A phenylalanine on a strand of the phosphohistidine phosphatase SixA, flanked by lysines and lying beside a helix, marks the site for this 63-residue minibinder. Every structure here is computed, and every binding outcome is inferred from those models rather than measured.

Target: MDLILWRHAEAEDLHEGIDDHARRLTAKGQKQAQKMAYWLDSVLPDNCRILVSPALRSRETMIPLAKRMRKFKIEENIAPNADAGALLDAANWPNSRESVLLIGHQPSLGLVAAQLITPTQPECAIRKANVWWITQKERDGEGLRTYLKAIMSPDLVIKS

Starting binder, the first running best: MSDEEEAVPFYAINKNGKKVKAYAIVNPDDKVDVSEFKGMTVEESEAFVREKYGEDAMFYVDE

Predicted structure:
Amino acid sequence: MDLILWRHAEAEDLHEGIDDHARRLTAKGQKQAQKMAYWLDSVLPDNCRILVSPALRSRETMIPLAKRMRKFKIEENIAPNADAGALLDAANWPNSRESVLLIGHQPSLGLVAAQLITPTQPECAIRKANVWWITQKERDGEGLRTYLKAIMSPDLVIKS
Amino acid sequence: MSDEEEAVPFYAINKNGKKVKAYAIVNPDDKVDVSEFKGMTVEESEAFVREKYGEDAMFYVDE
């Protein structure tokens, strides 16, 4: 299966007394999400399952894809405090028949990436709005092997 | 009952009297009838979406 990790775009700073769950994307974050949605829509399978953290900044990151008529589910188990196991369970890794896109947070996204790709590191630094695309391929005589297929940044998306 | 959400596009009238494209994020099983938004302003459409589809329903406007 393919597992696509997308960290929510740039959000407003957290201030004391502010509800973290209700932080919105900045104007820059909205542009980041639009650029990434353009690229993702061009490369994602039509039947890709999309799971979105309940945090407003993750839901707002999804909006440009939703406007491209992609359906999604709000997944409570990938909320900001989720661990790597919760993300993998929500995605049904490695047993999903469909590609799965998770729109979530650090550190959990980076912990999943480290566990699957580079287990000698404790975590991977996934930048805001960035996508890390993980895939499995059969290797001759050795079964399935996990690869990093791509990393995409909004700064690298020319058309949007 | 689906556990998915989707964007339903329709037209609303902005404060300048222009038609703008708007979106309600709803469950597919809500079976939104976009004719109910006909002639509504952006503000009226947003209130209608929240009243009918839930107070936490997301609503967006393309400028």

## Round 1

Q: Binder E4 touches target K71, and binder A7 rests against target A66. What does E4T+A7E do?

A: Predicted affinity is far lower, with no reliable pose. Burying a charge against the helix may be costly.

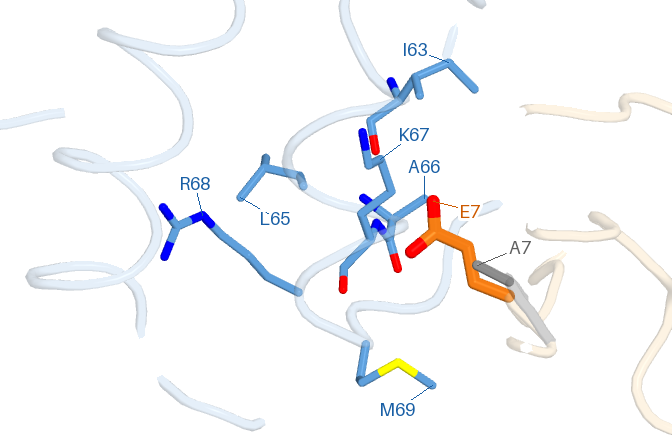
A7E overlaid on the earlier pose, with the old side chain gray, the new orange, and target residues including A66 and K67 blue. In every panel, a dashed line is a polar contact in that particular model; a bond that most other predictions lack is treated as absent in the text.

## Round 2

Q: What about E4H+Y23E, where the old residues meet target K71 and K67, respectively?

A: This is a far poorer predicted binder, with no convincing placement. Glutamate probably cannot replace a ring lying along lysine's hydrocarbon stem.

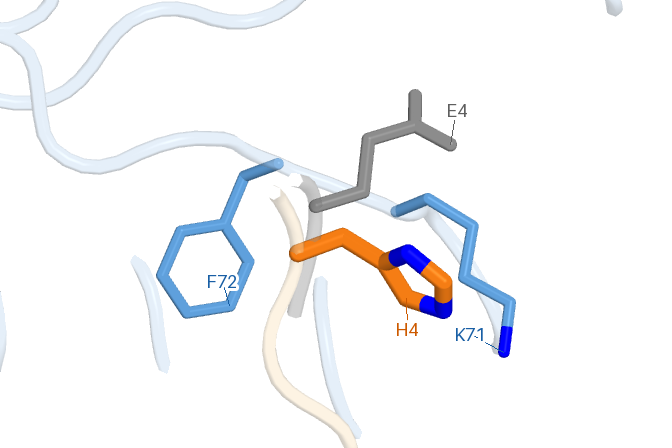
E4H near target K71 and F72.

## Round 3

Q: Binder E5 pairs backbones with target F72, while A7 meets target A66. How does E5M+A7L fare?

A: Predicted affinity is lower and the pose uncertain. Methionine can still pair backbones, so crowding by leucine seems the likelier cause.

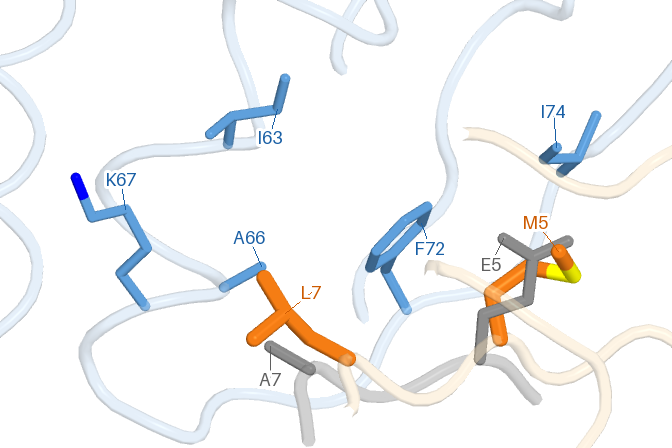
E5M+A7L near target A66 and F72.

## Round 4

Q: Binder Y23 lies against target K67, and D56's backbone hydrogen-bonds to target R59. What follows from Y23M+D56G?

A: A poorer predicted binder results, without a dependable pose. The missing ring or glycine's flexibility could be responsible.

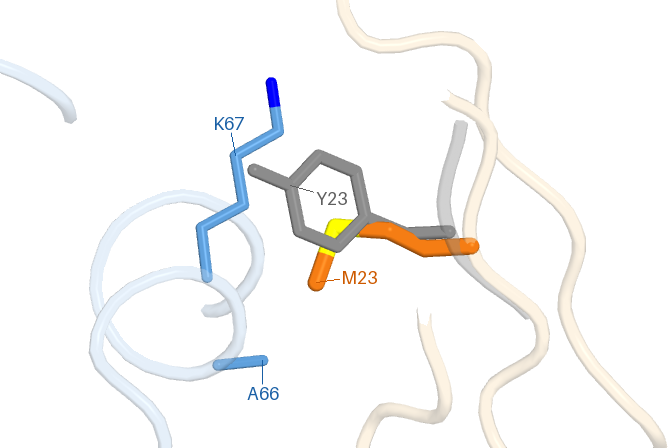
Y23M near target A66 and K67.

## Round 5

Q: Binder E5 contacts target F72, and M58 covers target R59 and I63. What happens with E5D+M58E?

A: Predicted affinity is lower, and docking is unresolved. Aspartate generally suits strands poorly, and glutamate may mismatch the nonpolar I63.

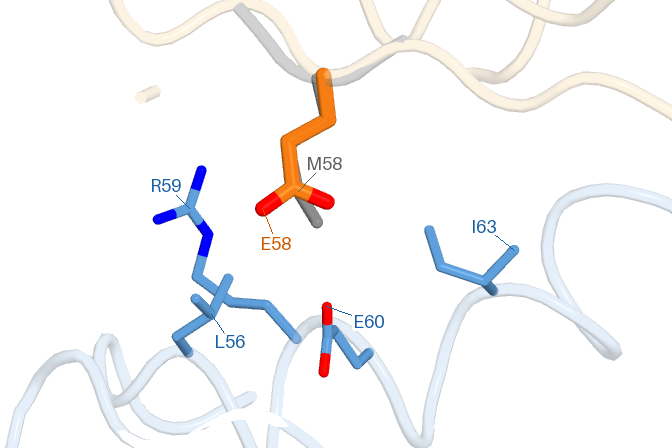
M58E overlaid on the earlier pose near target R59 and I63.

## Round 6

Q: Y23Q+M58Q replaces the ring on target K67 and the methionine on target R59 and I63. Which way does it go?

A: Predicted affinity is much lower, with no trustworthy pose. Polar amides probably substitute badly for hydrophobic packing.

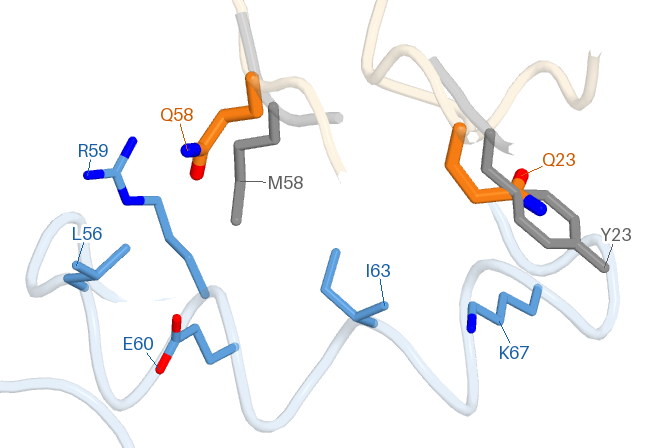
Y23Q+M58Q near target R59, I63 and K67.

## Round 7

Q: Binder E4 and E5 touch target K71 and F72. What does E4A+E5M bring?

A: Predicted affinity is about the same. Binder M5 keeps the backbone bond and A4 grazes the target. Binder Y60 gains target K67, while D3's salt bridge to target K73 and I25's contact with target I63 disappear. These shifts may cancel, and neither mutation is kept.

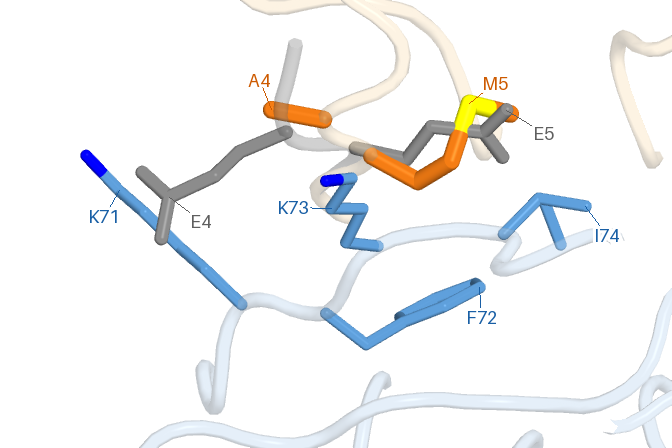
E4A+E5M near target K71, F72 and K73.

## Round 8

Q: Binder A7 meets target A66, and D62 forms a salt bridge with target K67. How about A7M+D62R?

A: It is a much poorer predicted binder, lacking a credible pose. Methionine may crowd the helix, and arginine may repel the lysine.

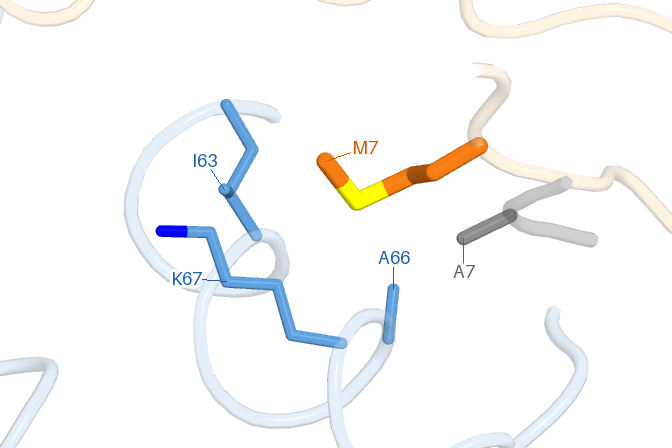
A7M near target A66 and K67.

## Round 9

Q: Binder D3 and E6 form salt bridges with target K73 and K71. What comes of D3I+E6S?

A: Predicted affinity is lower, and placement is unclear. Removing both acids together plausibly weakens attraction to this lysine-rich stretch.

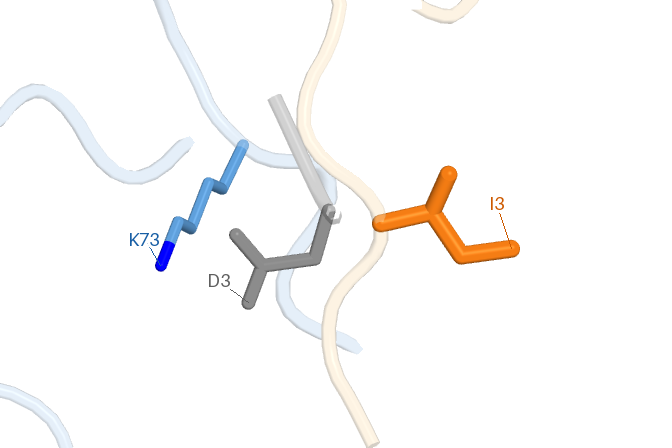
D3I near target K73.

## Round 10

Q: D3Q+A7K alters the acid paired with target K73 and the alanine on target A66. What is the effect?

A: A far poorer predicted binder emerges, with no settled pose. Besides the lost acid, a long cation near target K67 is probably unfavorable.

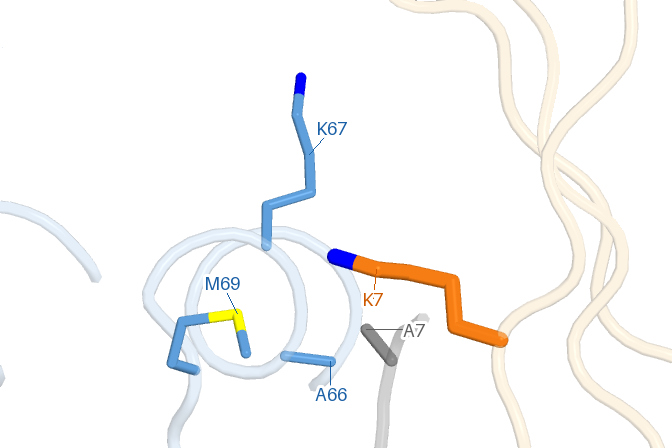
A7K near target A66, K67 and M69.

## Round 11

Q: Binder E6 pairs with target K71, and A7 touches target A66. How do the rings of E6Y+A7W fare?

A: Predicted affinity is far lower, and no reliable complex appears. Tryptophan is likely too bulky for the alanine's space.

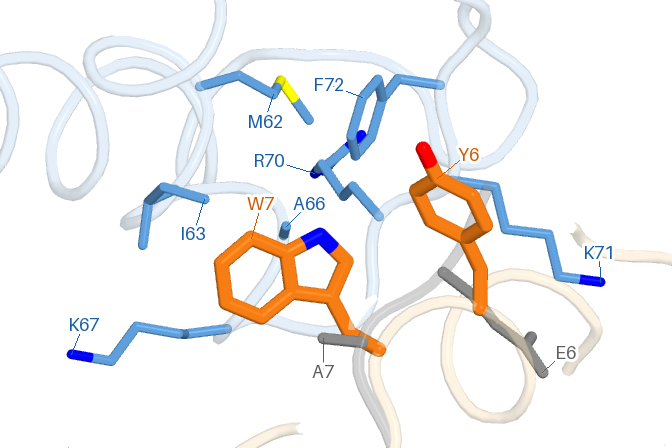
E6Y+A7W overlaid on the earlier pose near target A66 and K71.

## Round 12

Q: Binder A7 sits on target A66, and I25 on target I63 and F72. What does A7L+I25F yield?

A: It yields a poorer predicted binder of uncertain pose. Both replacements are hydrophobic, so size or shape is the suspected problem.

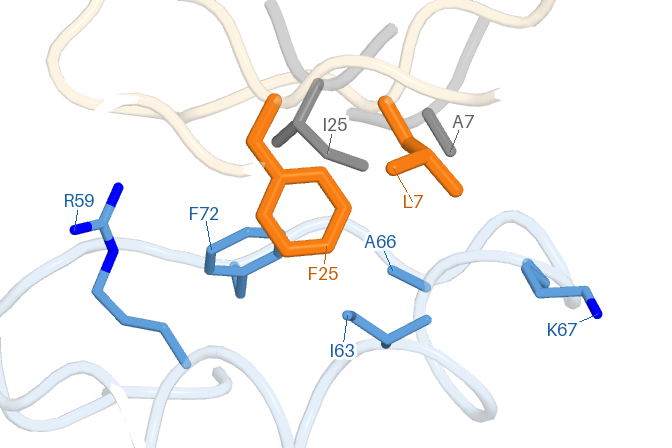
A7L+I25F near target I63, A66 and F72.

## Round 13

Q: Binder E5 pairs with target F72, while P28 only brushes target K71. What happens with E5F+P28V?

A: Predicted affinity is far higher, making this the running best. Binder F5 retains the backbone bond and contacts target I74 as well as F72, while V28 rests on target K71. Binder Y60 gains target K67, and E6 loses its packing and salt bridge with K71. Broader nonpolar contact probably outweighs that loss, though either mutation could contribute.

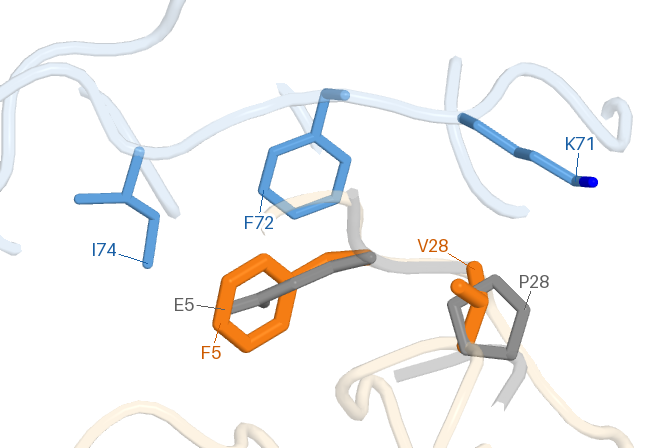
E5F+P28V near target K71, F72 and I74.

## Round 14

Q: Binder F5 covers target F72 and I74, while S45, in the binder's helix, has no lasting target contact. What about F5E+S45A?

A: Predicted affinity is lower. Binder E5 holds F72 but loses I74, and A45 stays off the interface. This suggests that the phenylalanine ring itself matters.

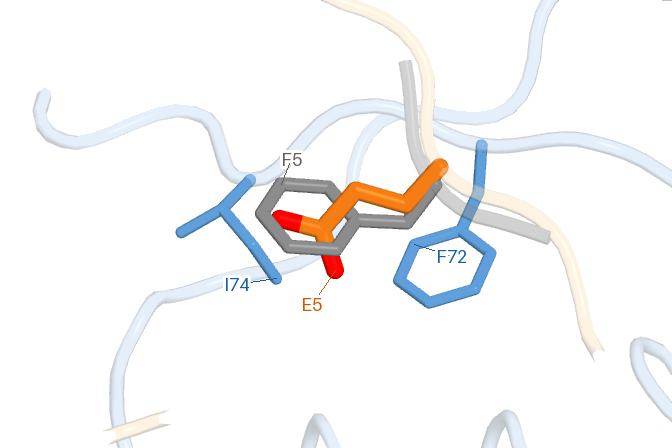
F5E near target F72 and I74.

## Round 15

Q: Binder Y23 touches target K67, and Y60 touches target I63 and K67. Where does Y23W+Y60D lead?

A: It is a better predicted binder and becomes the running best. Binder W23 lies against K67, D60 forms a salt bridge with it while keeping I63, and A7 now reaches it too. Surrounding the lysine's stem while pairing its charge may explain the joint gain.

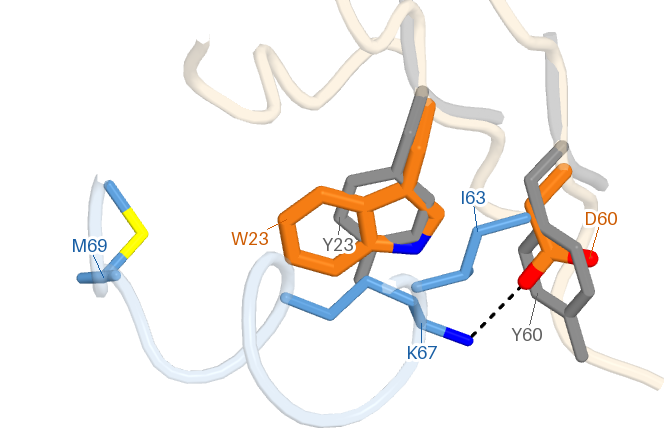
Y23W+Y60D near target I63 and K67.

## Round 16

Q: Binder A7 meets target A66 and K67, and M58 spans target R59, E60 and I63. What does A7I+M58I do?

A: Predicted affinity is much lower. Binder I7 trades K67 for target M69 and K71, and I58 keeps only I63. Binder V28 and D56 lose target K71 and I74, respectively. The branched side chains may shift the binder's seating.

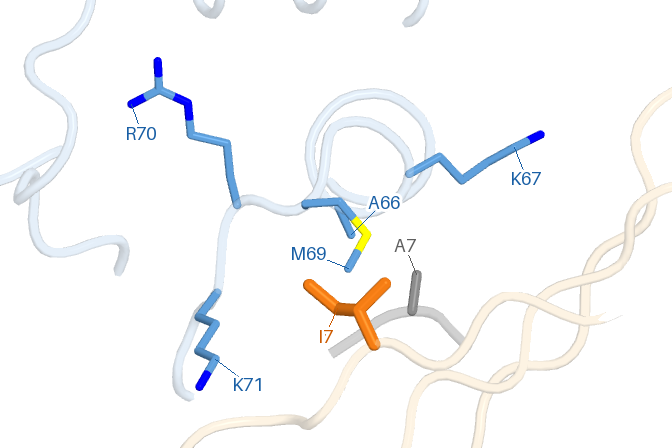
A7I near target A66, M69 and K71.

## Round 17

Q: Binder E4 rests on target K71, which E6 now only grazes. How does E4W+E6A compare?

A: Predicted affinity is essentially unchanged, so the running best stays. Binder W4 spreads over target K71, F72 and K73, and A6 remains marginal, but A7 loses target K67 and V28 loses K71. Gains and losses may balance.

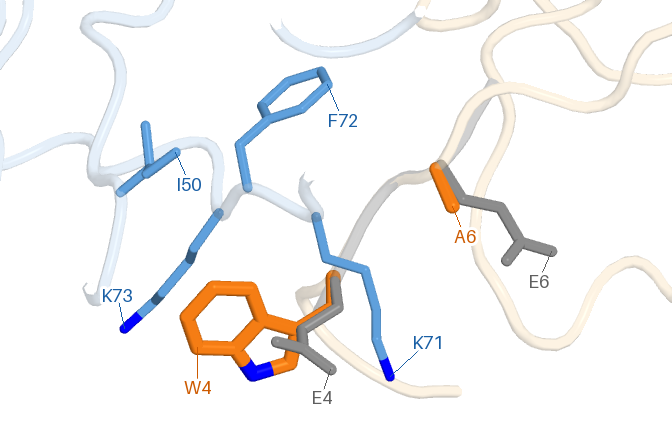
E4W+E6A near target K71, F72 and K73.

## Round 18

Q: Binder M58 lies across target R59, E60 and I63, and D62 pairs with target K67. What results from M58F+D62P?

A: The variant is a far poorer predicted binder. Binder F58 adds target L56, but P62 makes no lasting contact. The lost salt bridge may be responsible, although an awkward fit of the ring is also possible.

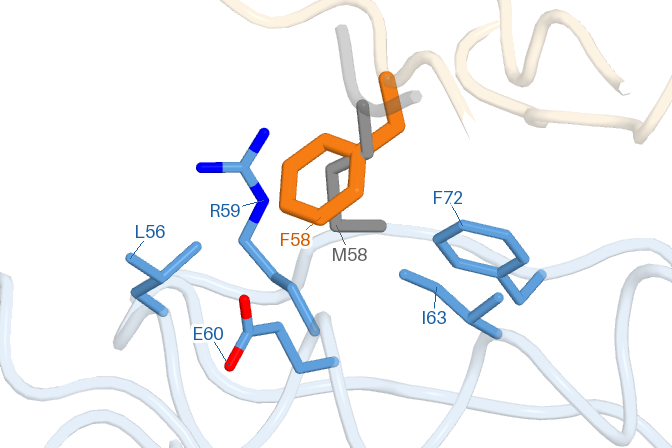
M58F near target L56, R59, E60 and I63.

## Round 19

Q: Binder A7 touches target A66 and K67, while N14 is off the interface. What about A7L+N14L?

A: Predicted affinity is far lower. Binder L7 adds target F72 and R70, including a backbone bond to R70, while L14 stays clear. Binder W23 and D60 gain packing, but E4 and V28 lose target K71. The contacts alone do not explain so large a drop, though leucine may displace the strand.

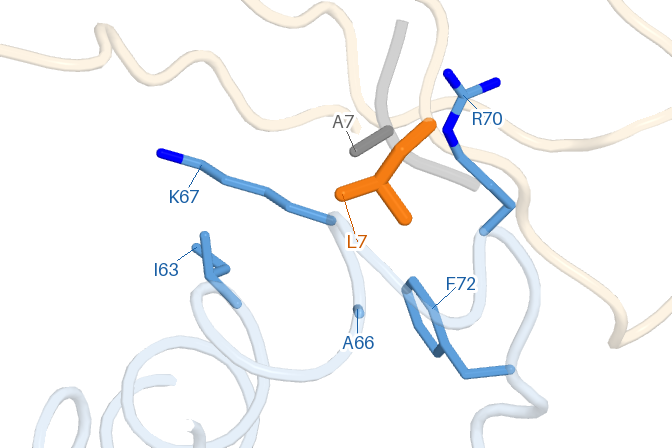
A7L near target A66, K67, R70 and F72.

## What the target wants

The overall best carries E5F+P28V+Y23W+Y60D. It is a far better predicted binder than the start, with a confidently modelled interface.

Final binder: MSDEFEAVPFYAINKNGKKVKAWAIVNVDDKVDVSEFKGMTVEESEAFVREKYGEDAMFDVDE

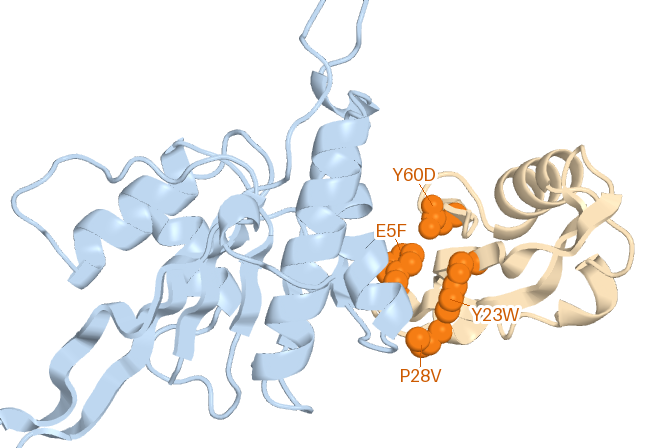
The final complex, with the target pale blue, the binder pale orange and side chains changed from the start as orange spheres.

Along the target's strand, the predictions favor a binder phenylalanine at position 5 that pairs backbones with target F72 and reaches I74, accompanied by valine at 28 against target K71. Around target K67, they favor an aromatic ring at binder position 23 and acids at 60 and 62. Binder M58 and I25 cover target I63, and D3 pairs with target K73. Binder positions 4 and 6 appear more forgiving.

The predictions argue against polar replacements at binder positions 23 and 58, and most consistently against enlarging A7, which faces target A66. Every larger residue tried there, always alongside another mutation, came with lower predicted affinity, even when it touched more of the target.